Nanobody replacements against a Brevundimonas MarR family regulator

The target is a MarR family winged helix-turn-helix transcriptional regulator from Brevundimonas sp.

Target sequence: MSIETELRADVAPVSAGRRRDAVLAALEIFRALDVGITTNNIVTFLYLCENEGISVTELAALAGLNPATASRSIRSLAAPGARWSLPPHLGLIEVLGYGASRNSKTLRLTPLGVEVRDRVNALIEQGVRIES

Starting nanobody (VHH), numbered sequentially rather than by an antibody scheme: DVQLQASGGGSVQAGGSLRLSCVASQNISRFKFMGWYRQVPGSQRERVALIKGDDADYAGSVEGRFTISRDNAKNSIYLQMNNLKPEDSAVYYCRAIGLRSYWGQGTQVTVSS

Folding the sequences together gives this model.
């Protein structure tokens, strides 16, 4: 019987807790895109998942990255055909208004980016407690 | 969770002024950025102004006419809009940006020529 549930009666109980296998499975989704994917690639991608429409500068600030590291990490998320993109060209994000003023360059997820976001979310929602 | 309530919209003649307010239900110091966006029907929301600490950044179309400010004690941000033009007519939304974004309900600004 959960005692803490009654203190939070206005919030429905979560059915199952997350488990470490879900974290590993989510990281393996990212590694399947590129085995050398960095933590900064993953973190900046995940911030954008929750904050579409922000600029590269804003995303860098959210992730707490210096400008050079941020630029490289964020640009590596872009598709291989974009002039802005850097290797390994993960194809997860795109920029709108490239070539316009700094204030008009905003970031959104590509269709692949949305698929990756949804796969990661599904793993987290399907997590079950480790019994032993 | 976080709720943002925007207010201060209205109708004014071109050249006039309005002041928008956005009050957060939690301490706004927890957010990396706060700011204002606007949207006309049929278009995407466009960034008008963002503030991080004391550093403000503006869209070119409003620079010199609009001023964003924050008051941490009142959990509020403001947008002072001077020398309004008909093209400033839009629904204005406040936004708080952190681990995720929160949006306020829009407030309509209408500028008559």

Every structure here is a prediction, and every binding outcome is inferred from those predictions, with nothing measured.

1. In the binder's CDR3, p.Gly98Asp is predicted to be highly detrimental to binding relative to the parent sequence, the best design so far and here the starting nanobody. Gly98 makes a backbone hydrogen bond to Asn51 in a target loop, whereas the aspartate variant cannot be placed reliably on the target. The position may need glycine's small size or backbone freedom, and Gly98 stays.

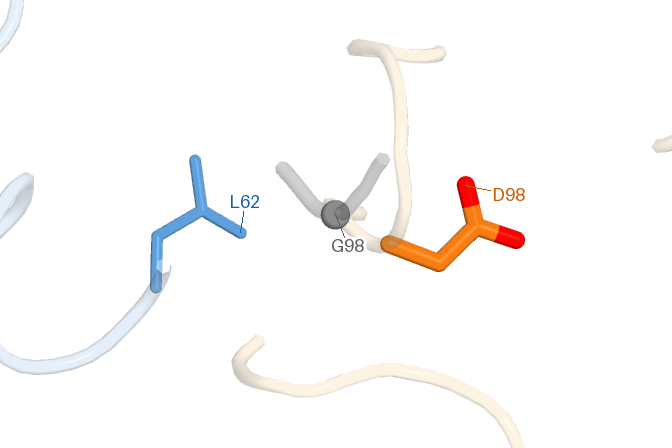
The p.Gly98Asp site, with the old residue in gray, the new side chain in orange and target Leu62 in blue. Throughout, dashed lines are the polar contacts of just the one model drawn; the text follows the consensus of the predictions, so the two can differ.

2. The CDR3 replacement p.Arg100Asp weakens predicted affinity for the target. Arg100 lies against target Glu50, and the aspartate does too, but it brings a negative charge close to that carboxylate, so repulsion is the likely cost. Binder Ser101 also loses a hydrogen bond to target Asn51. New contacts from binder Tyr37 to the backbone of target Gly53 and from binder Arg47 to target Glu58 do not compensate, and the parent sequence is kept.

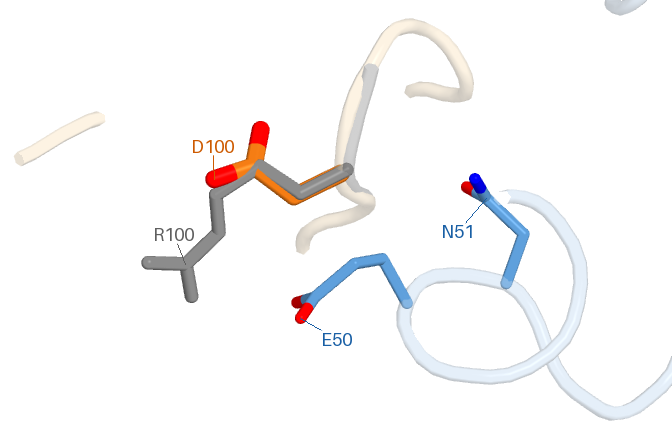
Binder p.Arg100Asp with target Glu50 and Asn51.

3. Engineered into the parent sequence, p.Lys32Asn in CDR1 with p.Arg95Lys and p.Leu99Val in CDR3 greatly loosens modelled binding. Beforehand, Lys32 rests on the target's helical Ala61 and Leu62, Arg95 hydrogen-bonds to the backbone of target Glu52, and Leu99 lies against target Tyr47. The variant has no dependable docking and is dropped. Lysine may be a poor substitute for the guanidinium group at a backbone site, but the three effects cannot be separated.

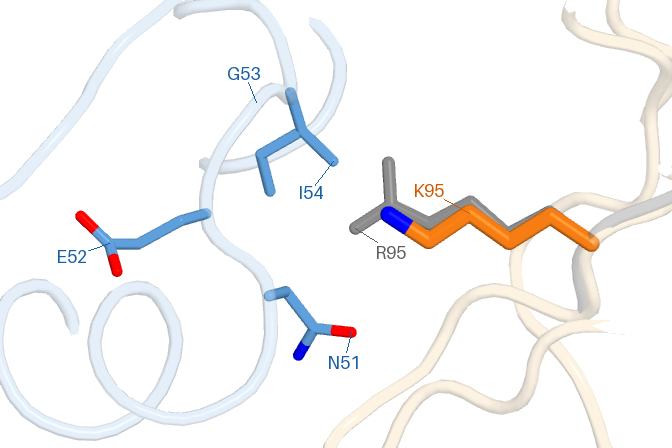
Binder p.Arg95Lys, laid onto the parent's pose, with target Asn51, Glu52, Gly53 and Ile54.

4. Together, p.Lys32Phe in CDR1, p.Asp57Leu in CDR2 and p.Leu99Lys in CDR3 are expected to be severely detrimental to binding. Asp57 only grazes target Asn103, while the other two positions supply packing against target Ala61, Leu62 and Tyr47. Disturbing that packing is a plausible cause, although the new complex is too uncertain for its contacts to be read. None of the three is retained.

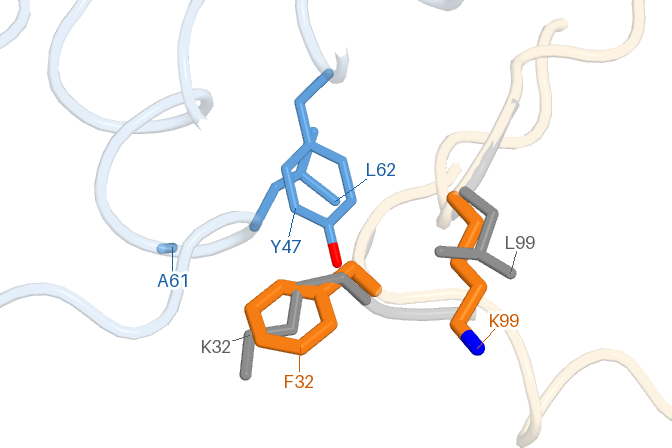
Binder p.Leu99Lys and p.Lys32Phe with target Tyr47, Ala61 and Leu62.

5. At the same binder positions, p.Lys32Phe, p.Asp57Tyr and p.Leu99Asn sharply weaken predicted affinity. The same parental contacts are at stake, and again no credible binding mode emerges, so the parent sequence stands. Phe32 is common to this trial and the previous one, raising the suspicion that a rigid ring fits the target helix less well than lysine's flexible chain. Neither trial isolates it, however.

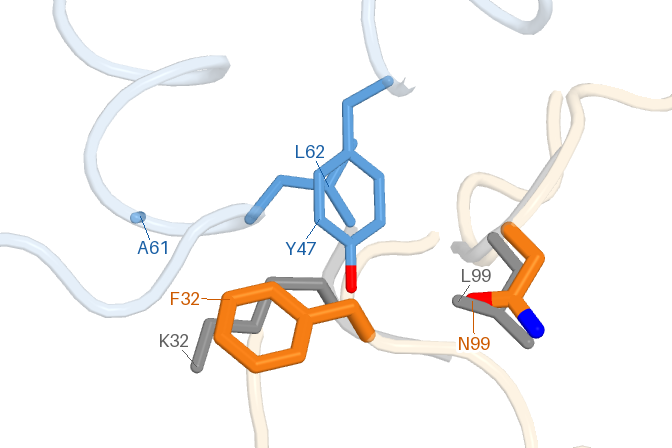
Binder p.Lys32Phe and p.Leu99Asn with target Tyr47, Ala61 and Leu62.

6. Introduced alone into the parent sequence, p.Asp57Trp roughly preserves modelled binding. The aspartate's glancing contact with target Asn103 becomes proper packing by the indole, yet there is no clear return for it. Covering this polar loop residue with a large ring seems to contribute little, and the binder keeps Asp57.

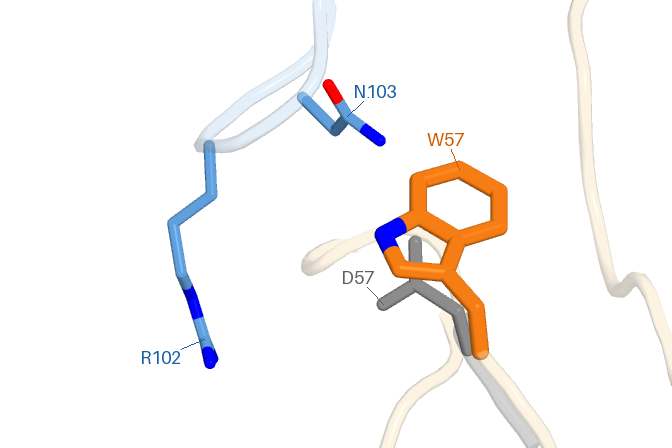
Binder p.Asp57Trp with target Arg102 and Asn103.

7. The combination of p.Phe33Tyr in CDR1 with p.Leu99Glu and p.Arg100Ser in CDR3 is predicted to be strongly detrimental to binding. In the parent sequence, Phe33 sits against target Glu58 and Ala61, Leu99 against target Tyr47, and Arg100 against target Glu50. The variant finds no convincing orientation and is set aside. Adding an acid and removing a base near target Glu50 could be unfavorable, as could crowding from the new hydroxyl, but neither is tested separately.

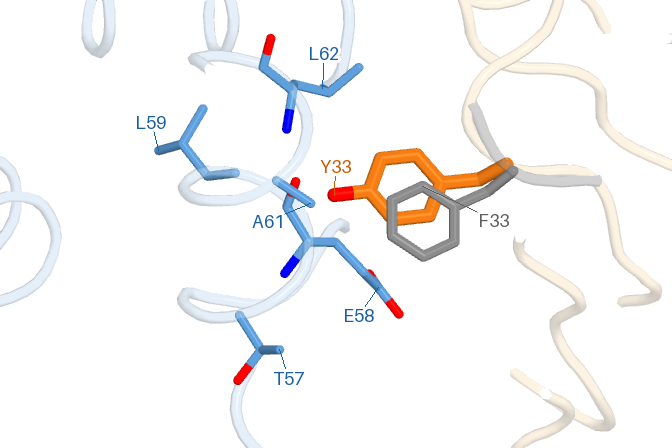
Binder p.Phe33Tyr, laid onto the parent's pose, with target Thr57, Glu58, Leu59, Ala61 and Leu62.

8. In CDR3, p.Ser101Asn greatly weakens computed affinity. Ser101 pairs its backbone with that of target Glu50 and hydrogen-bonds to target Asn51 through both backbone and side chain. With asparagine, the binder's placement becomes unreliable. An amide can also form hydrogen bonds, so I suspect the difficulty is its extra bulk where the two main chains approach closely. Ser101 stays.

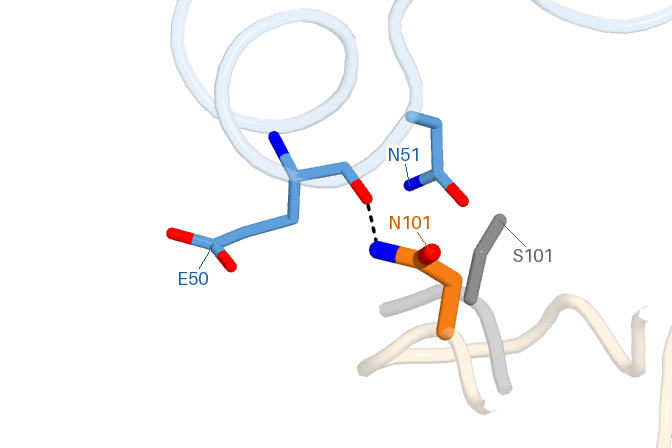
Binder p.Ser101Asn with target Glu50 and Asn51.

9. Built into CDR3 of the parent sequence, p.Ile97Leu loosens predicted binding by a wide margin. Ile97 makes a hydrophobic contact with target Leu62, while the leucine variant yields no trustworthy complex. The two side chains are isomers of similar hydrophobicity, which suggests that shape matters here, perhaps because beta branching sets the packing or steadies the loop. Isoleucine is kept.

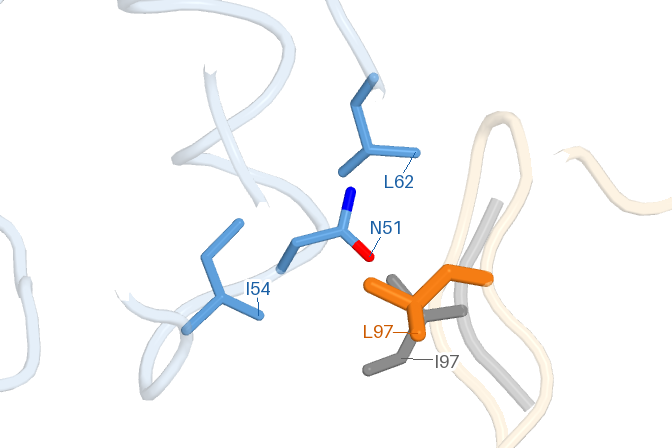
Binder p.Ile97Leu with target Asn51, Ile54 and Leu62.

10. In CDR2, p.Leu50Thr is predicted to be beneficial for binding relative to the parent sequence. Leucine merely rests against target Glu58, whereas threonine keeps that contact and adds a hydrogen bond. A small hydroxyl-bearing residue probably suits this carboxylate, which already forms a salt bridge with binder Arg47, better than a hydrocarbon does. In the binder's framework, Tyr37 gains a hydrogen bond to the backbone of target Gly53, and Arg47 gains one to the backbone of target Asn103 along with packing against target Thr106. This variant becomes the parent sequence.

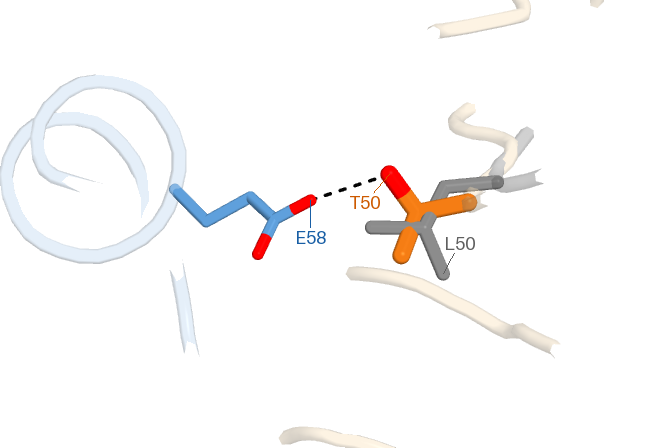
Binder p.Leu50Thr with target Glu58.

11. With one replacement in each CDR, p.Ser29Asn, p.Gly53Asp and p.Leu99Arg leave predicted affinity about as it is. Binder positions 29 and 53 make no persistent target contact before or after. Arg99 exchanges leucine's packing against target Tyr47 for marginal contacts with target Tyr47, Glu50 and Asn51, so that packing appears dispensable. Binder Arg47 and Tyr58 each lose a hydrogen bond to target Asn103, perhaps offset by binder Asp57 no longer lying near the like charge of target Glu58. The parent sequence is unchanged.

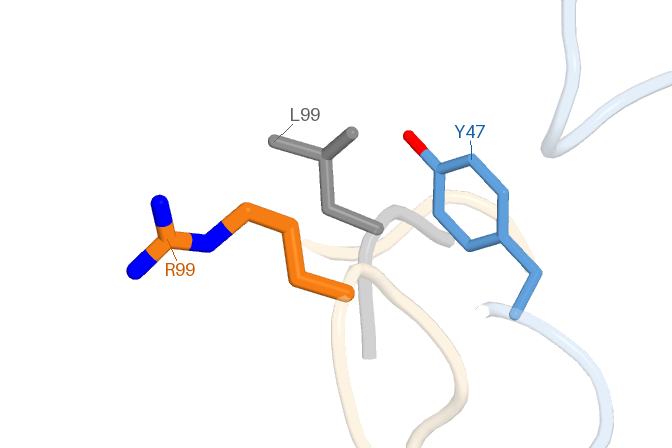
Binder p.Leu99Arg with target Tyr47.

12. Engineered into the parent sequence, p.Lys32Phe, p.Arg95His and p.Ser101Lys drastically loosen modelled binding. The original residues engage both the target helix, through Lys32, and the target's Glu50 to Glu52 stretch, through Arg95 and Ser101. No well-defined complex survives, and the set is discarded. Lysine at 101 fits the earlier suspicion about bulk, though either accompanying replacement could also be responsible.

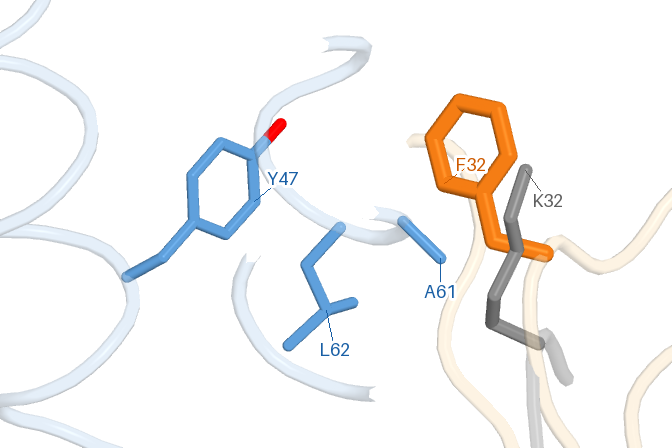
Binder p.Lys32Phe with target Tyr47, Ala61 and Leu62.

13. Combining p.Ala59Met in CDR2 with p.Gly98Ser and p.Leu99Asn in CDR3 is expected to be detrimental to binding. Ala59 brushes target Asn103 and Ser104, but methionine makes no lasting contact. Ser98 only skims target Asn51 and Leu62, and the backbone hydrogen bond to Asn51 passes to binder Asn99, which gives up the packing against target Tyr47. Binder Lys32, Tyr37 and Ile97 also lose contacts with target Ala61, Gly53 and Ile54, respectively. This looks like a shift of CDR3, possibly to accommodate a side chain at 98, and the variant is not carried forward.

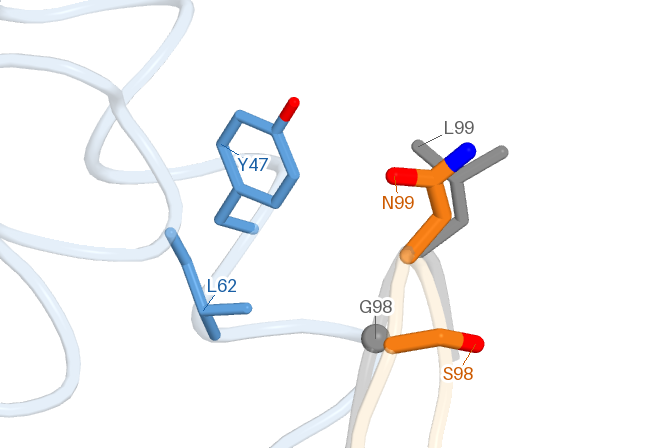
Binder p.Leu99Asn and p.Gly98Ser with target Tyr47 and Leu62.

14. Taken together, p.Tyr58Glu in CDR2 and p.Leu99Arg and p.Arg100Gln in CDR3 improve predicted affinity. Binder Tyr58 makes a backbone hydrogen bond to target Asn103, while the glutamate replacing it has no stable target contact. Packing against target Tyr47 and Glu50 gives way to light touches, by Arg99 on target Tyr47, Glu50 and Asn51 and by Gln100 on the latter two. These thinner contacts do not explain the gain, and no single replacement can be credited. All three enter the parent sequence.

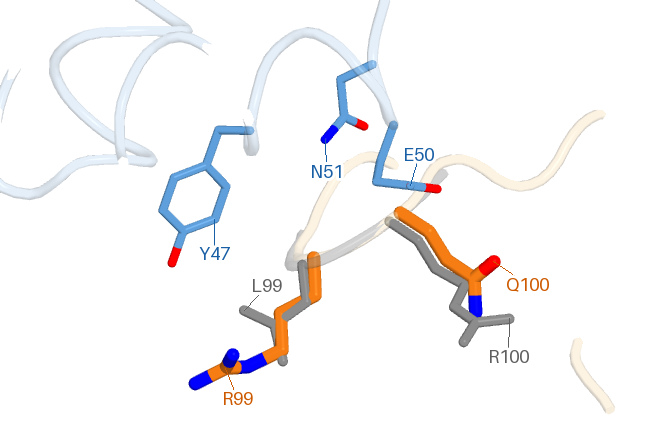
Binder p.Leu99Arg and p.Arg100Gln with target Tyr47, Glu50 and Asn51.

15. Placed in CDR3 of this parent sequence, p.Arg95Gln greatly loosens predicted binding. Arg95 donates a hydrogen bond to the backbone of target Glu52, and with glutamine the binder has no reliable position. Shorter and uncharged, glutamine may lack both the reach and the attraction to this acidic stretch. The lysine and histidine variants agree with a need for arginine, although they carry other replacements. Arg95 is retained.

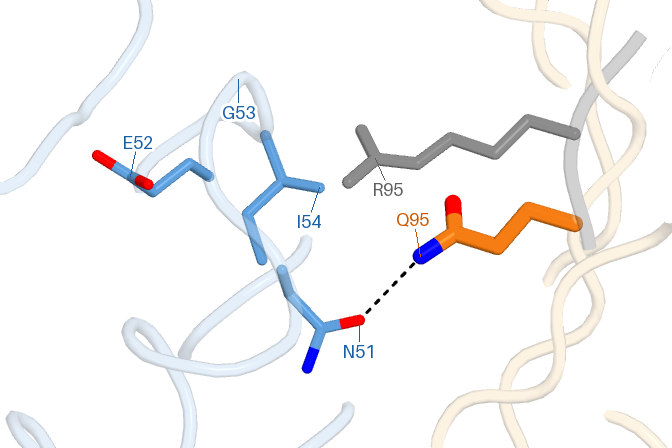
Binder p.Arg95Gln with target Asn51, Glu52, Gly53 and Ile54.

16. Relative to the parent sequence, p.Ser101His in CDR3 is predicted to be very detrimental to binding. Serine's hydrogen bonds with target Glu50 and Asn51 give way to a complex too uncertain to interpret. Asparagine and histidine now each show this effect alone, supporting the inference that the site has room for little more than serine. The replacement is not kept.

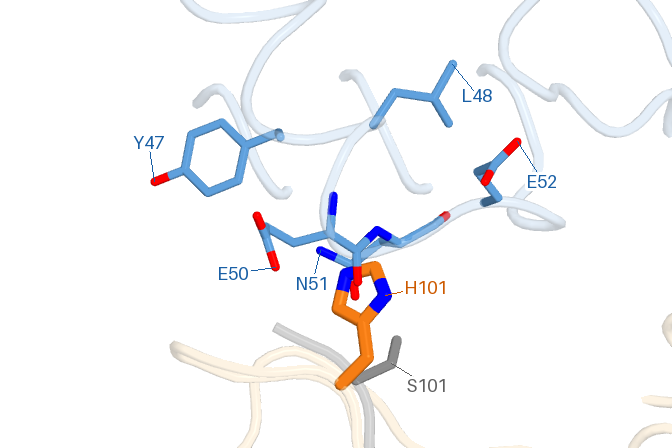
Binder p.Ser101His, laid onto the parent's pose, with target Tyr47, Leu48, Glu50, Asn51 and Glu52.

The best design overall carries p.Leu50Thr from trial 10 and p.Tyr58Glu, p.Leu99Arg and p.Arg100Gln from trial 14. It is predicted to bind far better than the starting nanobody, with moderate confidence in the modelled interface.

Final sequence: DVQLQASGGGSVQAGGSLRLSCVASQNISRFKFMGWYRQVPGSQRERVATIKGDDADEAGSVEGRFTISRDNAKNSIYLQMNNLKPEDSAVYYCRAIGRQSYWGQGTQVTVSS

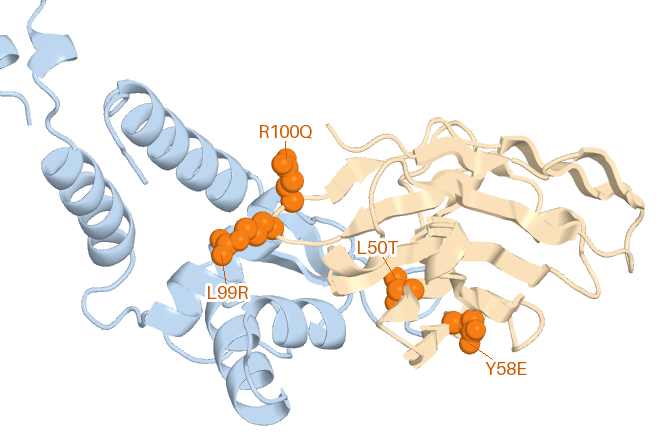
The whole final complex, with the target in pale blue, the binder in pale orange and side chains that differ from the start as orange spheres.

Along the target's Glu50 to Gly53 stretch, the predictions favor closely fitted hydrogen bonds, many involving backbone. The binder supplies them through a long, basic arginine at 95, glycine at 98 and a small serine at 101, supported by framework Tyr37. Alongside, they favor the binder's beta-branched Ile97 against target Ile54 and Leu62. Binder Lys32 and Phe33 cover the helix around target Ala61 and seem worth keeping, though neither is varied alone. At target Glu58, the preferred partners are the salt bridge from binder Arg47 and a small hydrogen-bond donor, threonine, at binder position 50.

There is more latitude at binder positions 57, 58, 99 and 100, where more packing need not mean better predicted binding. The predictions disfavor aspartate at binder position 98 or 100, larger residues at 101, the loss of arginine at 95, and even the conservative exchange of isoleucine for leucine at 97.